Tuning a nanobody against ribosome-binding factor A

The target was bacterial ribosome-binding factor A: MPDEKRKRRIEELIQRELGRILLKHPKRGIFTKITLTSVSIAADLSVAKVFFSVFDEIKAEEAKKMLQEEAVFLRKSLAHDLNLRLTPRLNFIYDESIKRGQKLSELIDAAVASDERKRDT

The starting nanobody, numbered sequentially along its chain, was: QVQLQESGGGLVQAGGSLTLSCAVSGLTDAIEDVGWFRQAPGKEREFVAAINWDDGSTYYTDSVKGRFTISRDNAKNTVFLQMNSLKPEDTAVYYCAAKIILNPGKPYDEDAYNYWGQGTQVTVSS

Structure prediction before any mutation:
């Protein structure tokens, strides 16, 4: 099997299983507002970069802090659910691509509002 | 969260044949390899055969090459071990095991396997 296909399967598995773990977390209400957008696994499987977004970007630093505080628990939960002997460390990274999309939407809305104000004022 | 259930074990005369089945369920899209291991009385468990879940590549220990064939049902999550020309030294408990994609290691490494079945007894009489 090509190494790249195997890598993508690992990344998809981690993303799906961590997403499930976050939704079931009993004491972290903010986790239900987090979306995992992608996972990038190191070639030696030692660390997984877990990219995430939040609906309210103002909460991004709070979400990152909470994920970092729970990283050991989330890693252990992943290991338990998948019955792993070795589990990558989790490094949570805010996904800037969602922020860029929101910024573009705001620019489009402003342009539309500007066009509507073309009326003789 | 992979479940494995073996069937097809039993008593057979030397020179005979048996087919073992392993029904695989649960988190099957995480599987990299499914393998068969066996443990004879008083011996350590040893690798027998494995099949890659994606491309169907097969692996065999030397003592079973040409006699045993591992295969997978394309339509079901079932792995078969066809055992022909059975010998008394093939007598053992046979275990089905699954190695998931995240776990490092080779298909012949027992420690690489995350999930194990209960085992099925194969007895070959002389």

Nobody measured binding here; every structure and outcome was a computed prediction.

When we introduced Asn114 to His in the binder's CDR3, the complex was predicted to be weaker. Neither version had a reliable pose, so contacts could not tell us why. The starting design remained the parent, our best design so far.

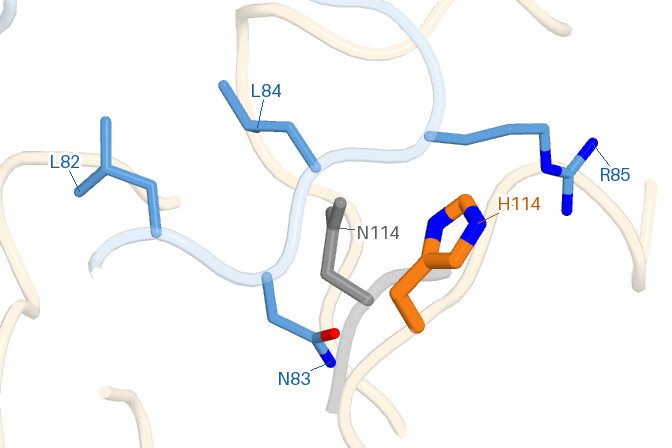
Asn114 to His near target Leu82, Asn83, Leu84 and Arg85, with the old side chain gray, the new one orange and the target blue. In every panel, a dashed line is a polar contact in that particular model; the text counts only contacts that most of the models share.

The mutant Asp111 to Asn, also in CDR3, was classed as neutral for predicted affinity. Removing the negative charge left the placement just as uncertain, and we kept the parent.

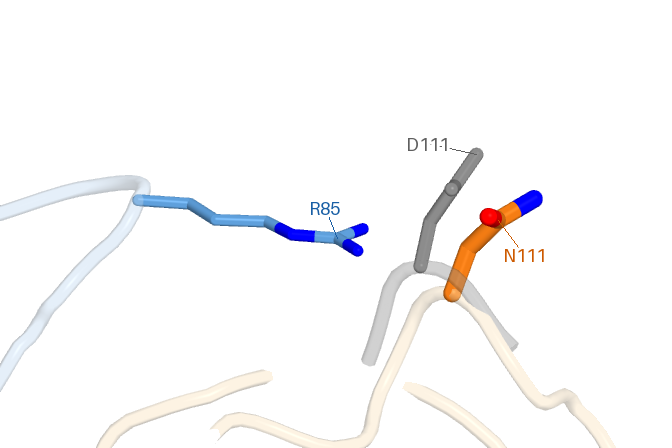
Asp111 to Asn near target Arg85.

Together, Asp29 to Tyr in CDR1 and Leu102 to Ile and Tyr115 to Phe in CDR3 were judged likely to benefit binding. A credible pose now appeared. Tyr29 lay against the target's helical Leu13 and Arg16, hydrogen-bonded to Glu17, and bonded to Arg9 through its backbone. Ile102 settled among target Ile10, Leu13, Ile14, Leu84 and Pro88, while Phe115 rested on Leu82 and Asn83. Covering these largely hydrophobic surfaces plausibly helped, though no swap could be credited alone. This became the parent.

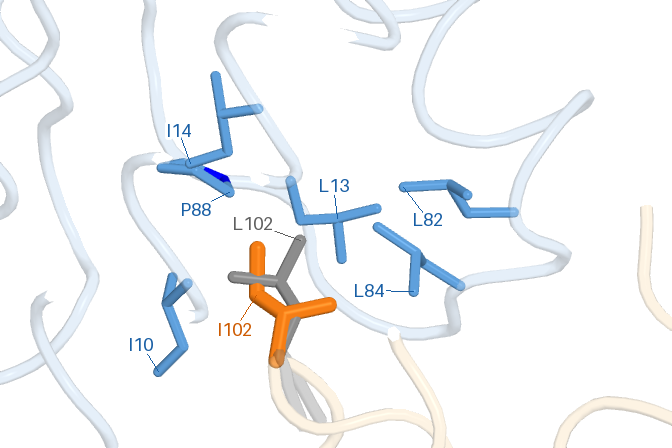
Leu102 to Ile among target Ile10, Leu13, Ile14, Leu82, Leu84 and Pro88.

We then modeled Ile100 to Leu in CDR3, and it appeared to enhance binding. Isoleucine had touched target Leu82 and Leu84; leucine touched only Leu82, and the binder's Tyr29 lost its bond to Glu17. Those contacts did not explain the gain, but Leu100 was carried forward.

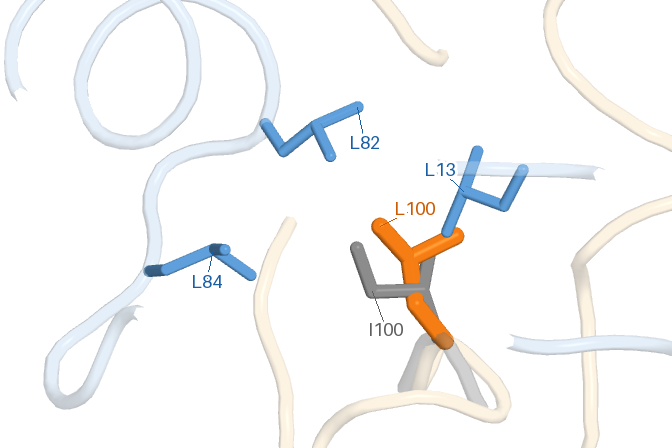
Ile100 to Leu beside target Leu13, Leu82 and Leu84.

For Tyr108 to Ser in CDR3, the prediction was essentially no change in affinity. Neither side chain made lasting contact with the target, which probably explained the indifference. The parent kept its tyrosine.

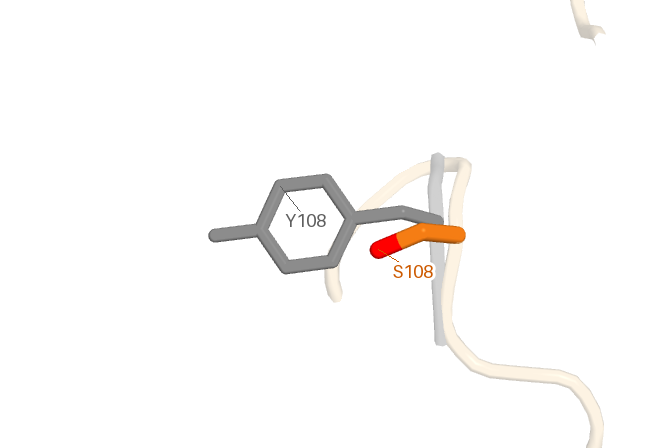
Tyr108 to Ser, with no target residue close enough to draw.

With Tyr29 to Asp, Ile101 to Phe and Ile102 to Phe, the computed complex was far weaker. The pose became unreliable. In the parent, Ile101 had fitted against target Arg6, Arg9 and Ile10, with Ile102 in the hydrophobic patch next door. The rings may have been too bulky there, but Tyr29 had gone too, so the cause stayed open. We kept none of these swaps.

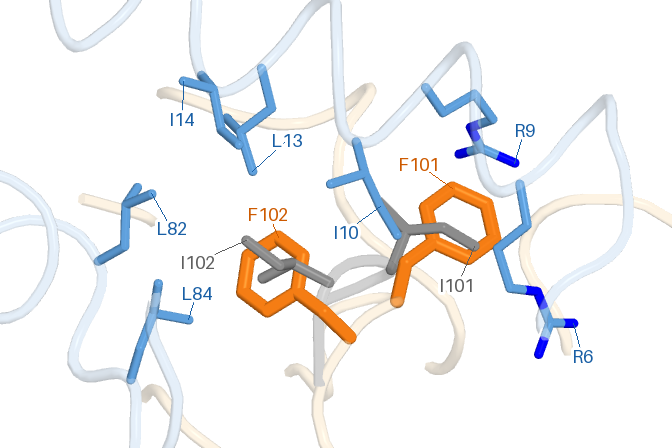
Ile101 to Phe and Ile102 to Phe near target Arg6, Arg9, Ile10, Leu13, Ile14 and Leu84.

The CDR1 mutant Ala30 to Leu was classed as strongly reducing predicted affinity. Alanine had sat against target Leu13, and with leucine the binder could no longer be placed with confidence. Presumably there was room only for a small side chain, so alanine stayed.

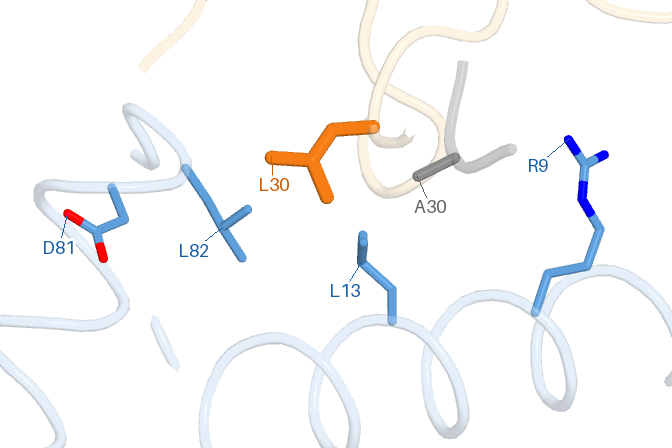
Ala30 to Leu near target Arg9, Leu13, Asp81 and Leu82.

Ile31 to Trp, next along CDR1, was expected to bind better than the parent. Both residues held target Arg9 through the backbone alone. Elsewhere, the binder's Leu27 gained contact with target Leu82, and its Asp111 formed a backbone hydrogen bond to Arg85. The ring may therefore have acted indirectly, by adjusting how the loops sat. Trp31 joined the parent.

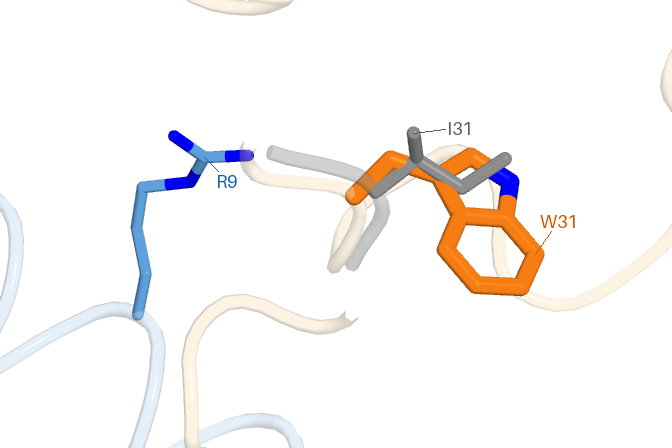
Ile31 to Trp beside target Arg9.

We modeled Tyr29 to Asp by itself, and it appeared to impair binding. Aspartate made a salt bridge with target Arg16, but gave up tyrosine's packing against Glu12, Leu13 and Arg16 and the backbone bond to Arg9. An exposed charge pair was apparently a poor trade for a ring covering the helix. Tyr29 stayed.

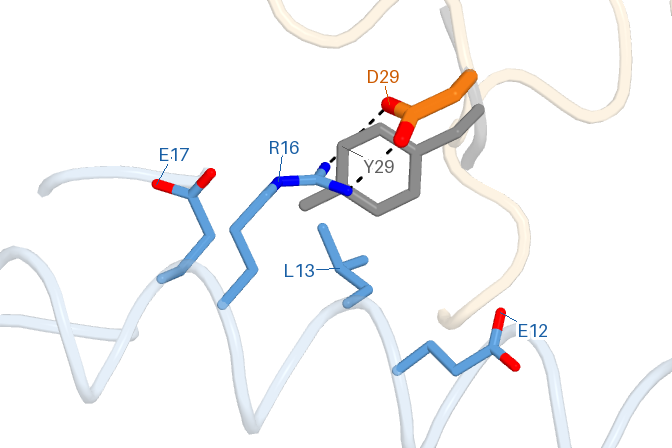
Tyr29 to Asp beside target Glu12, Leu13, Arg16 and Glu17.

For Lys99 to Arg, Ile101 to Val and Asp111 to Phe, all in CDR3, the predicted outcome was a gain of affinity. Position 99 still held a positive charge near target Arg6. Val101 stopped packing against Arg6 but kept its backbone bond there, along with its contacts to Arg9 and Ile10. Phe111 only grazed Arg85, losing the earlier bond. The binder's Glu32 gained a salt bridge with Arg9, which may have offset the losses. All three swaps went forward, their separate contributions unknown.

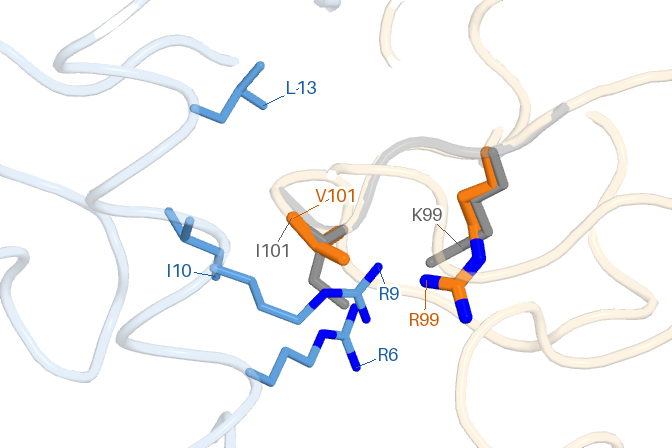
Ile101 to Val and Lys99 to Arg near target Arg6, Arg9, Ile10 and Leu13.

When we introduced Pro104 to Ile, Tyr108 to Ser and Phe111 to Glu in CDR3, the predicted complex was tighter. Proline had hardly reached target Arg6, whereas isoleucine found nonpolar partners in Pro2 and Leu45. Glu111 formed a salt bridge with Arg85, and Ser108 remained out of contact. The binder's Asn114 lost a bond to the backbone of target Asn83. The new packing and charge pairing were plausible contributors, though neither was tested alone. This mutant became the parent.

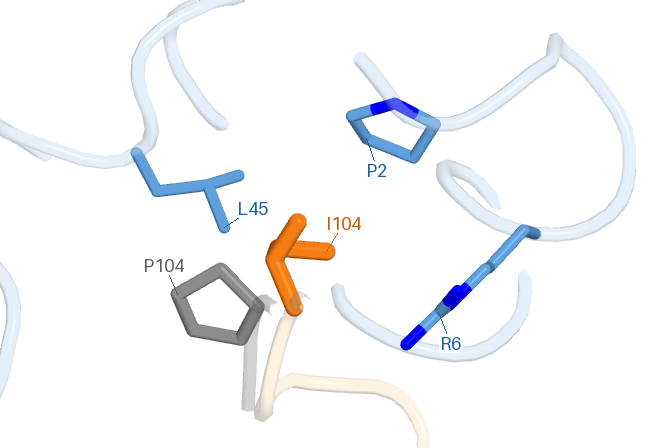
Pro104 to Ile near target Pro2, Arg6 and Leu45.

The mutant combining Tyr29 to Asp, Leu100 to Ile and Ile102 to Leu was classed as sharply reducing predicted affinity. Asp29 again traded packing for a salt bridge with target Arg16. Ile100 added contact with Leu84, but Leu102 kept only Leu84 from the whole hydrophobic patch. That suggested shape mattered at 102, although the other two residues had each already fared worse individually. The parent stood.

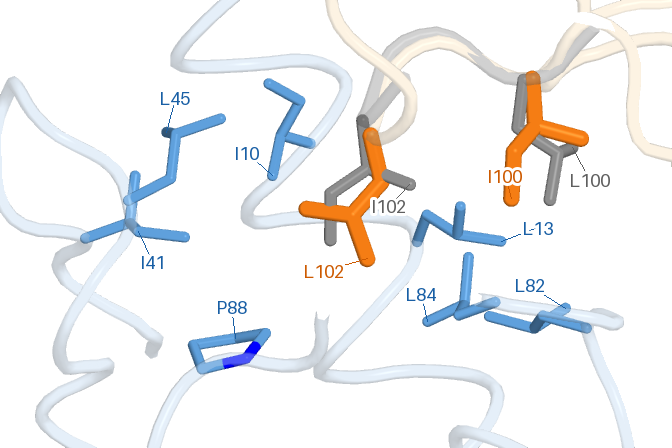
Ile102 to Leu and Leu100 to Ile near target Ile10, Leu13, Leu82, Leu84 and Pro88.

Val101 to Pro was judged likely to harm binding. Proline preserved the contacts with target Arg6, Arg9 and Ile10, but the neighboring Ile102 came away from target Leu13. Its rigid ring may have shifted the loop, at a cost that new contacts from the binder's Asp54 and Asn114 did not repay. We kept valine.

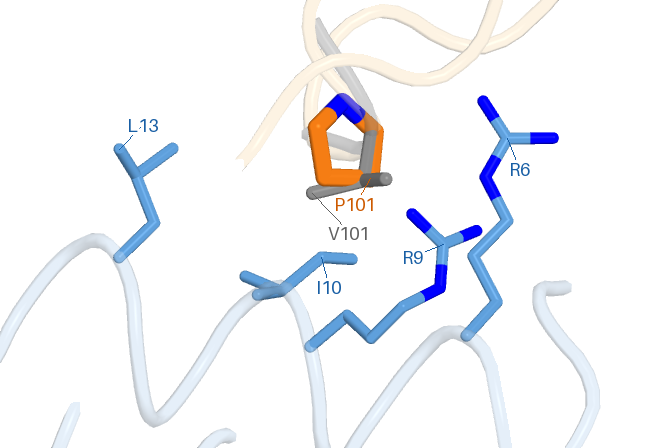
Val101 to Pro near target Arg6, Arg9, Ile10 and Leu13.

Next we modeled Leu27 to Tyr, Ala30 to Arg and Glu32 to Trp in CDR1, which appeared to impair binding severely. Tyr27 hydrogen-bonded to target Glu17 but lost leucine's packing on Glu17 and Leu82. Arg30 left Leu13 and brushed the similarly charged Arg9. Trp32 still leaned on Arg6 but could not replace the salt bridges to Arg6 and Arg9. Any of these might have hurt, despite a new bridge from the binder's Asp54 to Arg9. The mutant was dropped.

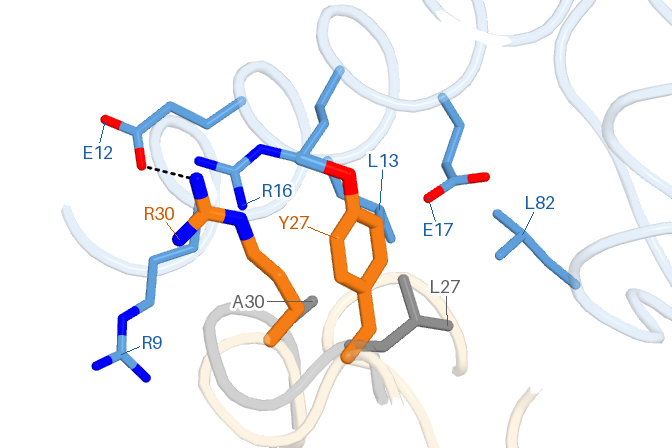
Leu27 to Tyr and Ala30 to Arg near target Arg9, Leu13, Glu17 and Leu82.

For Tyr29 to Arg, Glu32 to Asn and Asn114 to Phe, the prediction was a large loss of affinity. No dependable pose remained. The swaps added positive charge and removed negative charge opposite an arginine-rich helix, and took away Asn114, which had hydrogen-bonded to target Leu82 and Asn83. Poorer charge matching was one possible cause. We stayed with the parent.

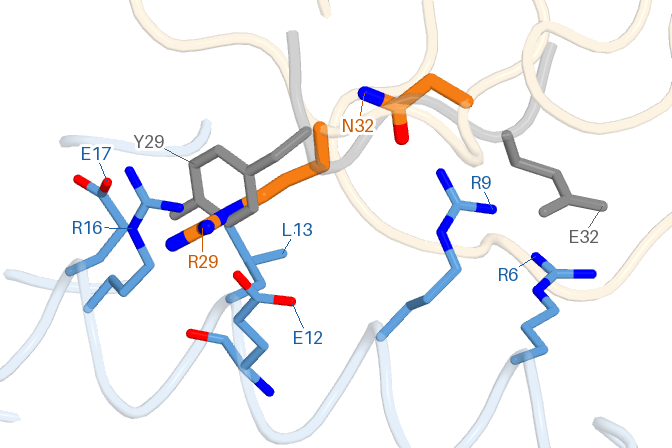
Tyr29 to Arg and Glu32 to Asn, laid onto the parent's pose, near target Arg6, Arg9, Glu12, Leu13, Arg16 and Glu17.

With Asp54 to Trp in CDR2, Leu100 to Val and Phe115 to Gln, the modeled complex was much weaker. Trp54 exchanged a salt bridge with target Lys5 for packing on Arg9. The shorter Val100 touched Leu84 instead of Leu13 and Leu82, and polar Gln115 left Leu82 and scarcely met Asn83. Despite some gains elsewhere, the binder's Trp31 lost its bond to Arg9, and Ile102 lost Leu13. Uncovering those leucines may have contributed. None of the swaps was kept.

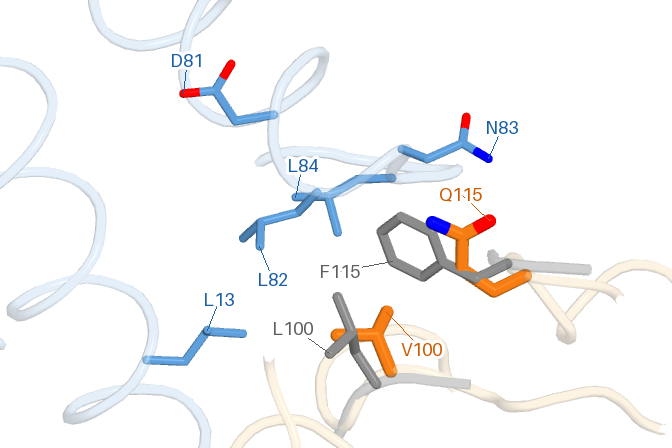
Leu100 to Val and Phe115 to Gln near target Leu13, Leu82, Asn83 and Leu84.

The mutant Leu27 to Pro was classed as greatly reducing predicted affinity. Leucine had spanned target Glu17 and Leu82, whereas proline held on to nothing. It probably lacked the reach and may also have distorted CDR1, so leucine stayed.

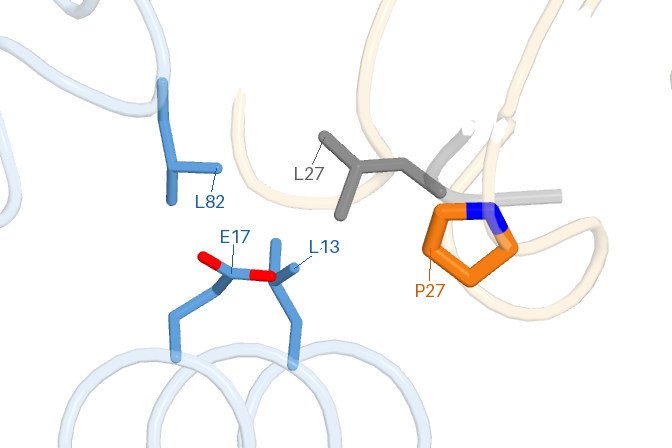
Leu27 to Pro near target Leu13, Glu17 and Leu82.

Ile102 to Met was expected to bind less well than the parent. Methionine still met target Ile10, Leu13, Leu84 and Pro88, but missed Ile14. A flexible, unbranched chain seemed to fill this patch less snugly, and we retained isoleucine.

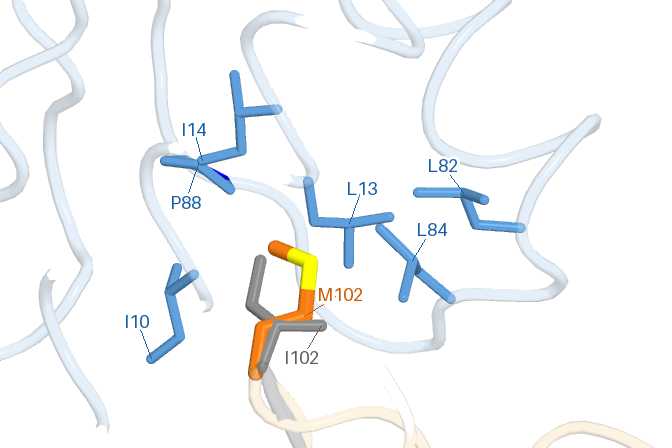
Ile102 to Met among target Ile10, Leu13, Ile14, Leu82, Leu84 and Pro88.

The best design overall was thus the parent that had gained Ile104, Ser108 and Glu111. It also carried Tyr29, Trp31, Arg99, Leu100, Val101, Ile102 and Phe115, had a confident interface, and was predicted to bind far better than the start.

Its sequence was: QVQLQESGGGLVQAGGSLTLSCAVSGLTYAWEDVGWFRQAPGKEREFVAAINWDDGSTYYTDSVKGRFTISRDNAKNTVFLQMNSLKPEDTAVYYCAARLVINIGKPSDEEAYNFWGQGTQVTVSS

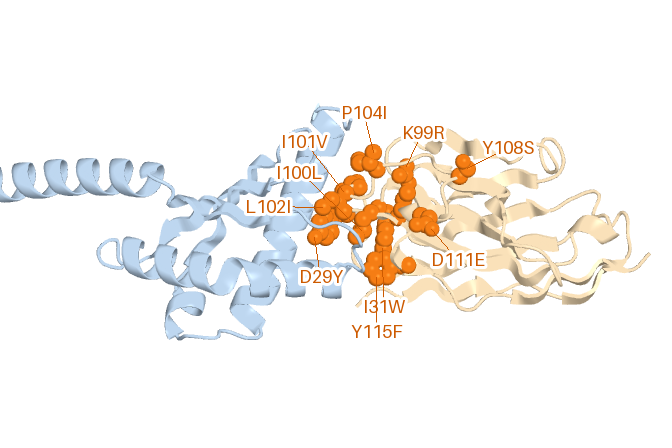
The final complex, with the target pale blue, the binder pale orange and side chains differing from the start as orange spheres.

So what did this target want? The predictions favored hydrophobic cover for its Ile10, Leu13, Ile14, Leu82 and Leu84, supplied by the binder's Leu27, Leu100, Phe115 and especially the branched Ile102. They favored an aromatic ring at 29, a small residue at 30 and, perhaps indirectly, tryptophan at 31. With less certainty, since these swaps came in groups, they favored compact aliphatic residues at 101 and 104, and acidic Glu32, Asp54 and Glu111 facing the target's Arg6, Arg9, Lys5 and Arg85. They argued against proline at 27 or 101, aspartate at 29, bulk at 30 and methionine at 102, even where the replacement was still hydrophobic or offered a salt bridge.